# Designing a minibinder against a Duganella DUF1311 protein

The target was a DUF1311 domain-containing protein from Duganella.

Target sequence: MLAGLCAMQLGLAVAAESPALTDADRSAVKLGIRRDFLTAVSGACGRKFPEHASTYDSAVQAWRKTNEVRLKQADVLMVSRTSSDDARVMGPLLEEEKRTLQDWQTNKLGISQQKAPSMADCDKLYASLATLP

Starting binder sequence: DISLAEEVKEILRAIFDILFGDDADEDDDDVLEEFLEEVEEAEDEDDFKDILEEFLDFIEEALGLDLDDVYYAMYNSDDPGADLFLLFFRRYFR

This is the structural model for those sequences.
Amino acid sequence: MLAGLCAMQLGLAVAAESPALTDADRSAVKLGIRRDFLTAVSGACGRKFPEHASTYDSAVQAWRKTNEVRLKQADVLMVSRTSSDDARVMGPLLEEEKRTLQDWQTNKLGISQQKAPSMADCDKLYASLATLP
Amino acid sequence: DISLAEEVKEILRAIFDILFGDDADEDDDDVLEEFLEEVEEAEDEDDFKDILEEFLDFIEEALGLDLDDVYYAMYNSDDPGADLFLLFFRRYFR
Repeated sequence: MLAGLCAMQLGLAVAAESPALTDADRSAVKLGIRRDFLTAVSGACGRKFPEHASTYDSAVQAWRKTNEVRLKQADVLMVSRTSSDDARVMGPLLEEEKRTLQDWQTNKLGISQQKAPSMADCDKLYASLATLP
Repeated sequence: DISLAEEVKEILRAIFDILFGDDADEDDDDVLEEFLEEVEEAEDEDDFKDILEEFLDFIEEALGLDLDDVYYAMYNSDDPGADLFLLFFRRYFR
């Protein structure tokens, strides 16, 4: 059915008045979610494999430095927006980024998320941050 | 703003349900209920942050898990409250 074209027009008209996220805002929020994931996993990996902890942390810090401008945008959006309406707006972005990270780990790195990461998994993940999509 | 209280309660329930699962006993359930009551009495965002931090201290003592472990568990869950935890992680915990 061709109703999708009409819905697209109506959707654009409806979005003009709220504090809606722009495409740039949505991209920044997903980057912030990615940072939170990479930071948490580096801590978990580093606790489990202490002799490699500085390697994981250094990789995350280098990645964060490369992305620091966009991550500052993410911080503004993610810290200042705290209502249940904000959660509904950002929820789809969380699901997109989780799927992206899950696909990257499984399909590009061969890491299973069904079990605790091995040292090889941790090492590969933090050696491979340049391959993030 | 008290509009955050229901979200904070949903976050507390998700952390509890995901991490304790079927292993929770009546004493654990009572602790959760005490924290949920504290959220109802909270007056501002600083109160919510204090409650969440105290709850994470309880989790660490009970289960030996730190914040990074909790984050990873929430990330791997499909629970809607886990999604709230992840979305507001930076605001409340970092």

Every structure and binding outcome here was computed, not measured.

## The end of helix 5 and the contacts around helix 4

Trial 1 made the swaps R90L/R91W, and predicted affinity declined from that of the starting design, the first reference. In binder helix 5, Arg90 had formed a salt bridge with target Asp75, despite lying near target Arg35 and Arg64. Binder Arg91 had hydrogen-bonded to the target's Val79 backbone and rested against its Thr82. The variant could not be placed reliably, so its contacts were unknown.

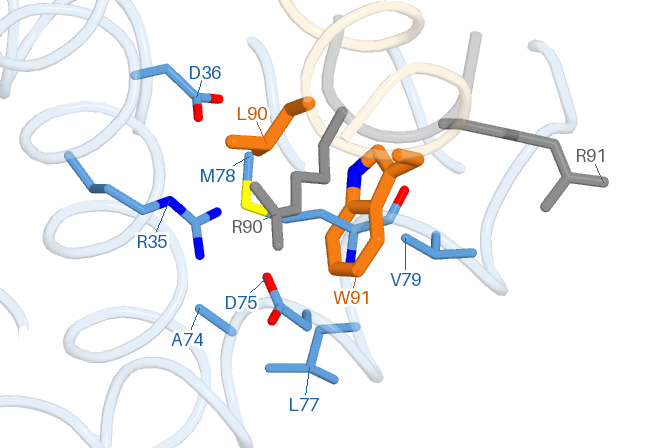
R90L/R91W overlaid on the earlier pose near target Asp75 and Val79, with old side chains gray, new ones orange and target residues blue. These views use one predicted model apiece and draw its polar contacts as dashes; the text follows the consensus of the predictions, so the two can differ.

In trial 2, the binding prediction for Y72R/R91M was a loss. Tyr72, in binder helix 4, had lain against target Val41, a nonpolar partner poorly suited to arginine. However, Arg91 was replaced too, and no dependable complex emerged to suggest which swap mattered.

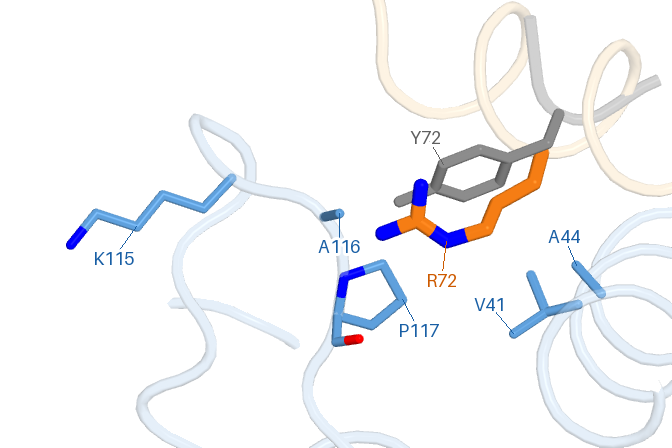
Y72R beside target Val41, Ala44 and Lys115.

Trial 3's D83H/R90F change was predicted to hurt binding. Asp83, in binder helix 5, had touched target Leu94 and paired with target Lys98, though close to the target's like-charged Glu95. The variant's placement was uncertain, but giving up salt bridges at both positions may have been costly.

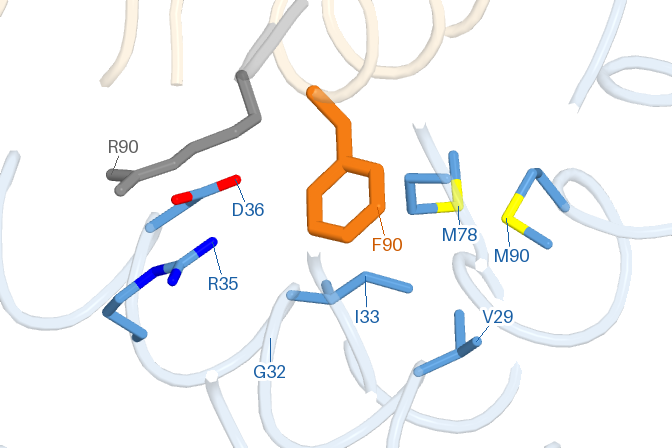
R90F among target Ile33, Arg35, Asp36 and Met78.

Trial 4, R90A/R91M, underperformed the reference in predicted binding and gave no trustworthy pose. Neither new side chain could reproduce the binder arginines' polar contacts with target Asp75 and Val79. Removing positive charge near target Arg35 was apparently not enough to compensate.

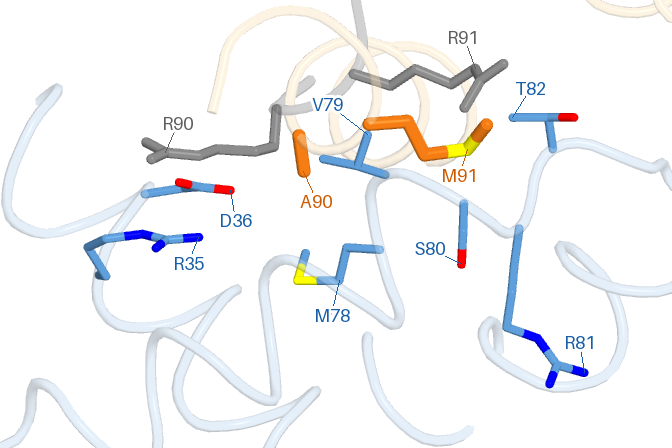
R90A/R91M overlaid on the earlier pose near target Arg35, Met78 and Thr82.

In trial 5, G64D/R90I was predicted to come out ahead of the reference. Binder loop residue Gly64 had only grazed target Arg47, whereas Asp64 made a salt bridge and a backbone hydrogen bond with it. Binder Ile90 exchanged arginine's mixture of attraction and repulsion for nonpolar packing against target Met78.

The pose shifted. Binder Met74 and Arg91 gained backbone-mediated hydrogen bonds to target Lys98 and Arg81, respectively, and binder Asn76 reached target Gln113. Binder Glu7 left target Ser84, Tyr71 stopped packing against target Phe37, and Tyr75 lost its bond to the target's Lys98 backbone. Either swap could have contributed, and both were carried into the new reference.

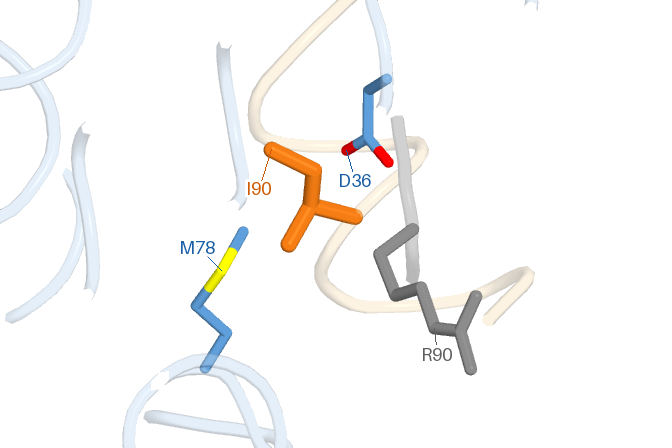
R90I near target Asp36 and Met78, with the old binder overlaid on the new pose.

## Position 75, the loops and helix 5

Trial 6 introduced Y75R/I90L, and predicted affinity fell far below the reference. Tyr75, in binder helix 4, had packed against target Asp36 and Phe37, and binder Ile90 against target Met78. No reliable arrangement was found. Replacing a ring with a charged chain, or moving the branch point at position 90, could have spoiled the fit.

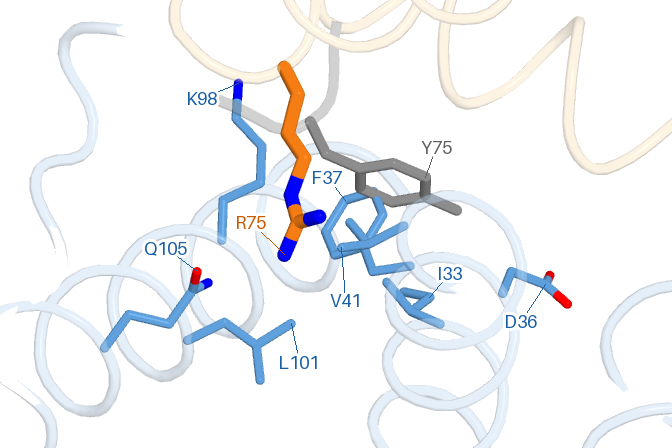
Y75R among target Asp36, Phe37 and Lys98.

The computed binding call for L65Q/R91N, trial 7, was a loss. Binder loop position 65 only brushed target Arg47 with either side chain. Binder Asn91 still touched target Thr82 but lacked arginine's contacts with target Arg81 and Ser83 and its salt bridge to target Asp86. Binder Arg94 also lost its bridge to target Asp75. The shorter, neutral side chain at position 91 was the likelier cause.

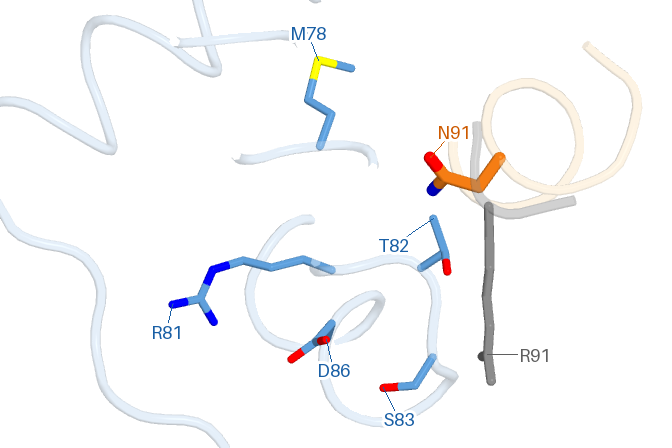
R91N beside target Arg81, Thr82 and Asp86.

In trial 8, D64V/L86Y was roughly neutral for predicted binding. Binder Val64 kept the backbone hydrogen bond to target Arg47 but lost the salt bridge. In binder helix 5, Tyr86 retained leucine's contact with target Leu94, reached target Ile33 and Asp36, and hydrogen-bonded to the latter. Binder Asn76 and Arg91 lost their links to target Gln113 and Arg81. Gains and losses may have cancelled, and neither swap was kept.

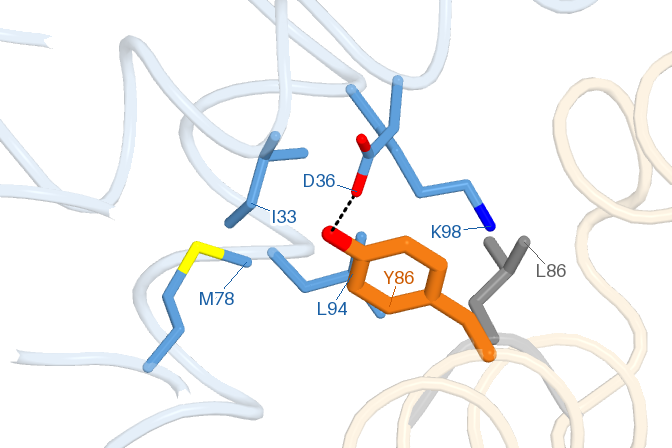
L86Y among target Ile33, Asp36 and Leu94.

Trial 9, L65W/R94Y, was computed to underperform the reference. Even tryptophan at binder position 65 scarcely reached target Arg47. At the binder's terminus, Tyr94 hydrogen-bonded to target Asp36 and lay against target Met78 and Val79. Those contacts, and relief from repulsion by target Arg35, perhaps failed to repay the lost salt bridge to target Asp75.

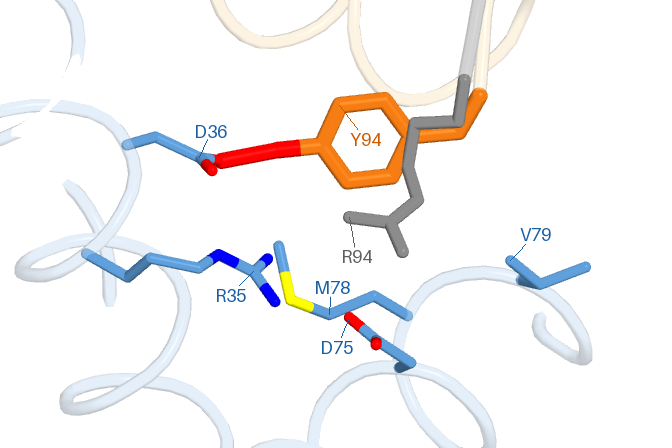
R94Y near target Asp36, Asp75, Met78 and Val79.

In trial 10, E7D/L87V was expected to fall behind the reference. Position 7, in binder helix 1, made no lasting target contact before or after. In helix 5, Leu87 had covered target Met90 and Leu94, while the shorter Val87 met target Ala87 instead. Binder Tyr71 and Tyr72 gained packing, but binder Met74 and Arg91 lost hydrogen bonds. Leucine's reach probably suited this hydrophobic patch better.

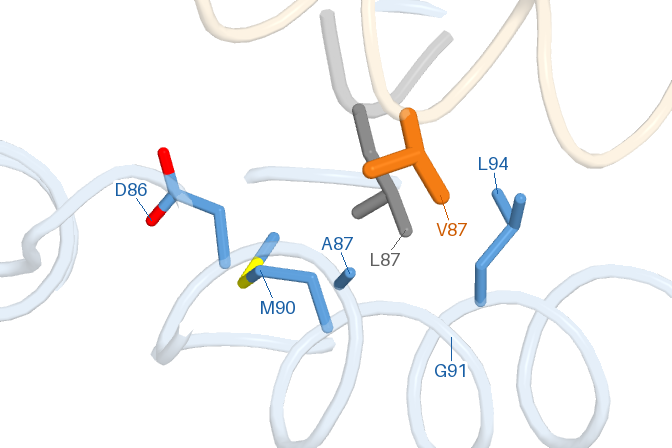
L87V near target Ala87, Met90 and Leu94.

Trial 11 combined D64M/Y75R, and predicted affinity declined steeply. The swaps removed the binder carboxylate paired with target Arg47 and the ring lying against target Asp36 and Phe37, and no credible pose resulted. Together with trial 6, this suggested that arginine suited position 75 poorly, perhaps because target Lys98 was nearby.

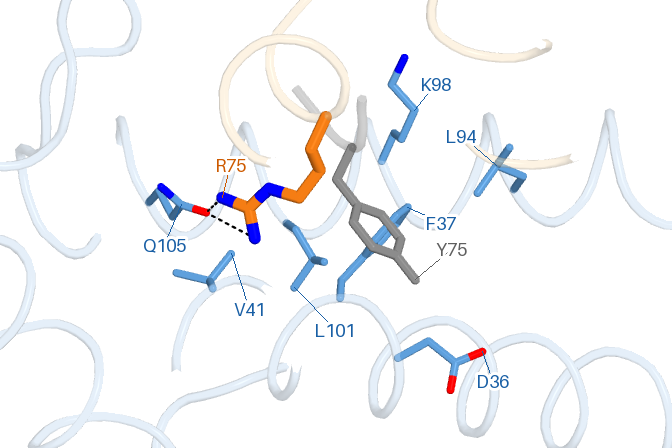
Y75R near target Phe37, Leu94 and Lys98.

For trial 12, L65Q/Y75I, the binding prediction was a large gain. Binder Gln65 lost leucine's marginal contact with target Arg47. Binder Ile75 kept tyrosine's contact with target Phe37, packed against target Lys98 instead of Asp36, and made a backbone hydrogen bond to target Gln102. Binder Tyr71 settled onto target Asp36 and Phe37, and binder Phe89 also reached that aspartate, although binder Met74 lost its bond to target Lys98 and Asp83 left target Leu94.

A compact hydrophobic side chain may have let neighbouring rings seat more closely. Since L65Q had also appeared in a losing variant, Y75I was the more plausible contributor, but it was never tested alone. Both swaps entered the reference.

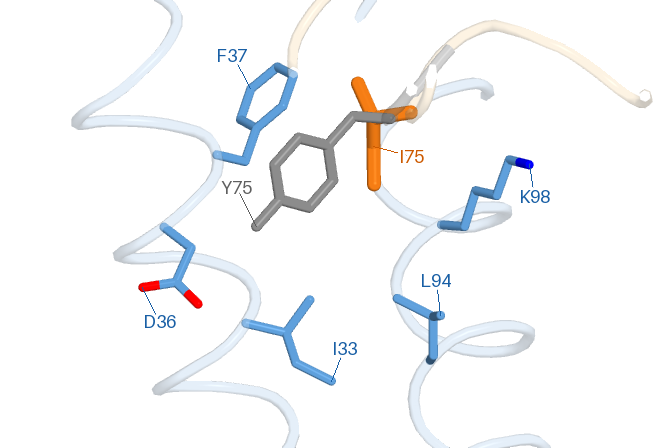
Y75I among target Asp36, Phe37 and Lys98.

## The surfaces facing target Asp36 and Arg47

In trial 13, F89V/R91Q was predicted to hurt binding severely. In binder helix 5, Val89 lost the ring's contact with target Asp36, and Gln91 only skimmed target Arg81 and Asp86, where arginine had rested on target Ser83. The pose moved, separating binder Tyr71 from target Phe37 and binder Ile90 from target Ile33 and Met90. The larger side chains may have helped hold the binder in register.

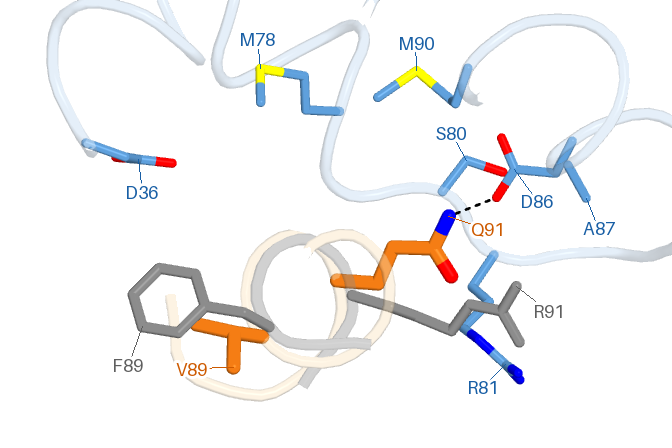
F89V/R91Q near target Asp36, Arg81 and Asp86.

Trial 14, D69P/I90L, greatly underperformed the reference in modelled binding and could not be positioned with confidence. Binder Asp69 had paired with target Arg47, and binder Ile90 had nestled among target Ile33, Met78 and Met90. Proline lacks both the charge and a backbone amide hydrogen, so it may also have disturbed helix 4. Leucine's share of the loss remained unresolved.

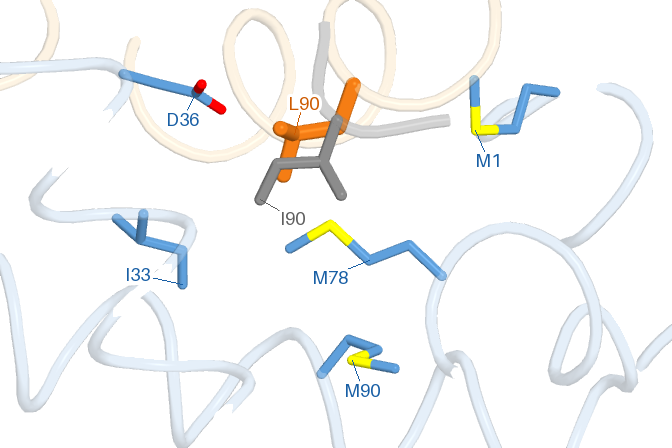
I90L among target Ile33, Met78 and Met90.

In trial 15, D68Q/I75L was expected to finish far behind the reference. Asp68, in binder helix 4, had fitted against the target's small Ala40, Gly43 and Ala44, while binder Ile75 had engaged target Phe37, Lys98 and Gln102. Glutamine's extra length or leucine's different branching may have fitted badly, but there was no dependable structure to confirm either.

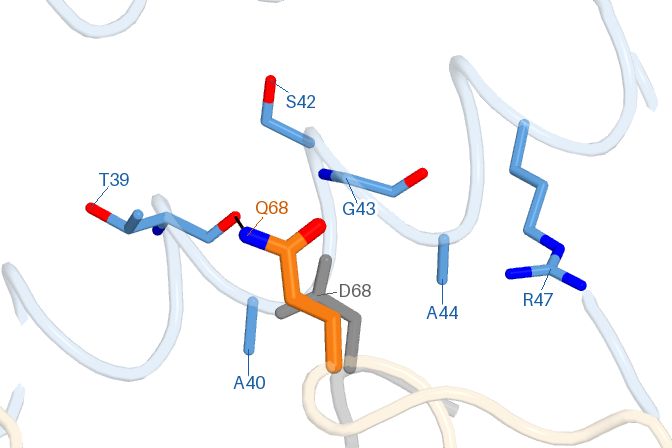
D68Q against target Ala40, Gly43 and Ala44.

Trial 16 introduced E60Y/F89Y, and predicted affinity improved over the reference. In binder helix 3, Glu60 had made no persistent contact, and Tyr60 only brushed target Arg47. Binder Tyr89 lay against target Asp36 as phenylalanine had. These local contacts did not explain the gain. Elsewhere, binder Tyr71 gained a hydrogen bond to the target's Phe37 backbone, and binder Tyr72 reached target Lys115 and Ala116, suggesting an indirect effect. Both swaps were kept.

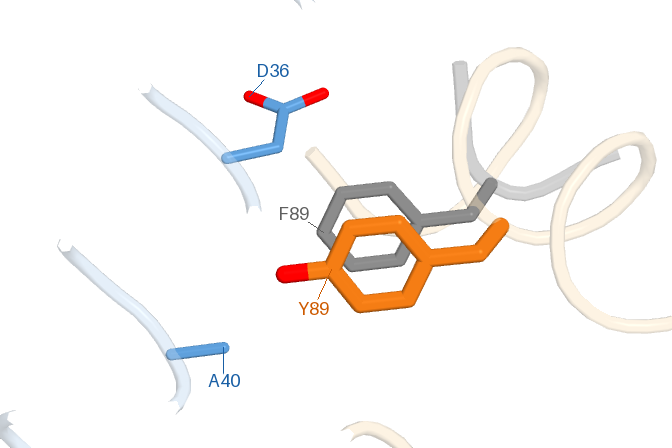
F89Y beside target Asp36 and Ala40.

The computed call for D69P/R94Q, trial 17, was a large loss of binding. Binder Asp69 had bridged to target Arg47. Binder Arg94, though near target Arg35, had packed against target Met78 and Asp36 and formed a salt bridge with the latter. The variant had no reliable placement. As in trial 14, proline was suspect, but its effect was not isolated.

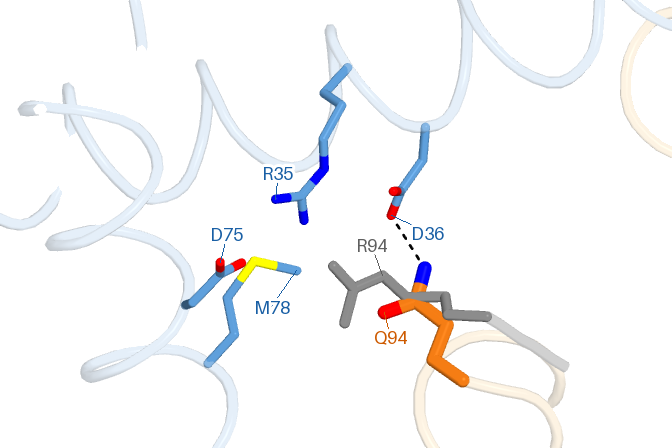
R94Q among target Arg35, Asp36 and Met78.

## The whole interface

The best design came from trial 16. It carried E60Y/G64D/L65Q/Y75I/F89Y/R90I, had a confidently modelled interface, and was predicted to bind far better than the starting design.

Final binder sequence: DISLAEEVKEILRAIFDILFGDDADEDDDDVLEEFLEEVEEAEDEDDFKDILEEFLDFIYEALDQDLDDVYYAMINSDDPGADLFLLFYIRYFR

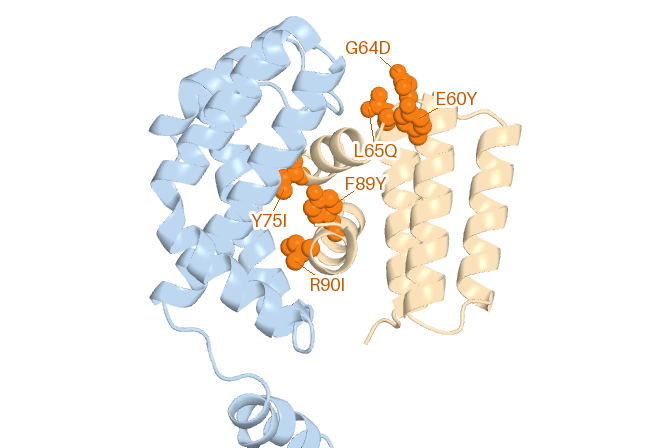
The final complex, with the target pale blue, the binder pale orange and side chains that differ from the start as orange spheres.

The predictions favored acidic binder residues facing the target's positive charges: Asp64, Asp66 and Asp69 around target Arg47, and Asp83 opposite target Lys98. Along binder helix 4, they favored short Asp68 against small target residues, aromatic Tyr71 and Tyr72 over target Phe37, Val41 and the Lys115 loop, and compact, hydrophobic Ile75 between target Phe37 and Lys98. Binder Asn76 and Ser77 added hydrogen bonds.

Along binder helix 5, they favored aliphatic Leu86, Leu87 and Ile90 on the target's Met90 and Leu94 patch, with a ring at position 89 and the terminal Arg94 meeting target Asp36. Every variant that replaced binder Arg91 fared worse, although it was not among the final contacts.

Because swaps always came in pairs, individual preferences remained inferences. Within that limit, the predictions favored avoiding proline at binder position 69, arginine at 75, leucine in place of isoleucine at 75 or 90, and shortening to valine at 87 or 89.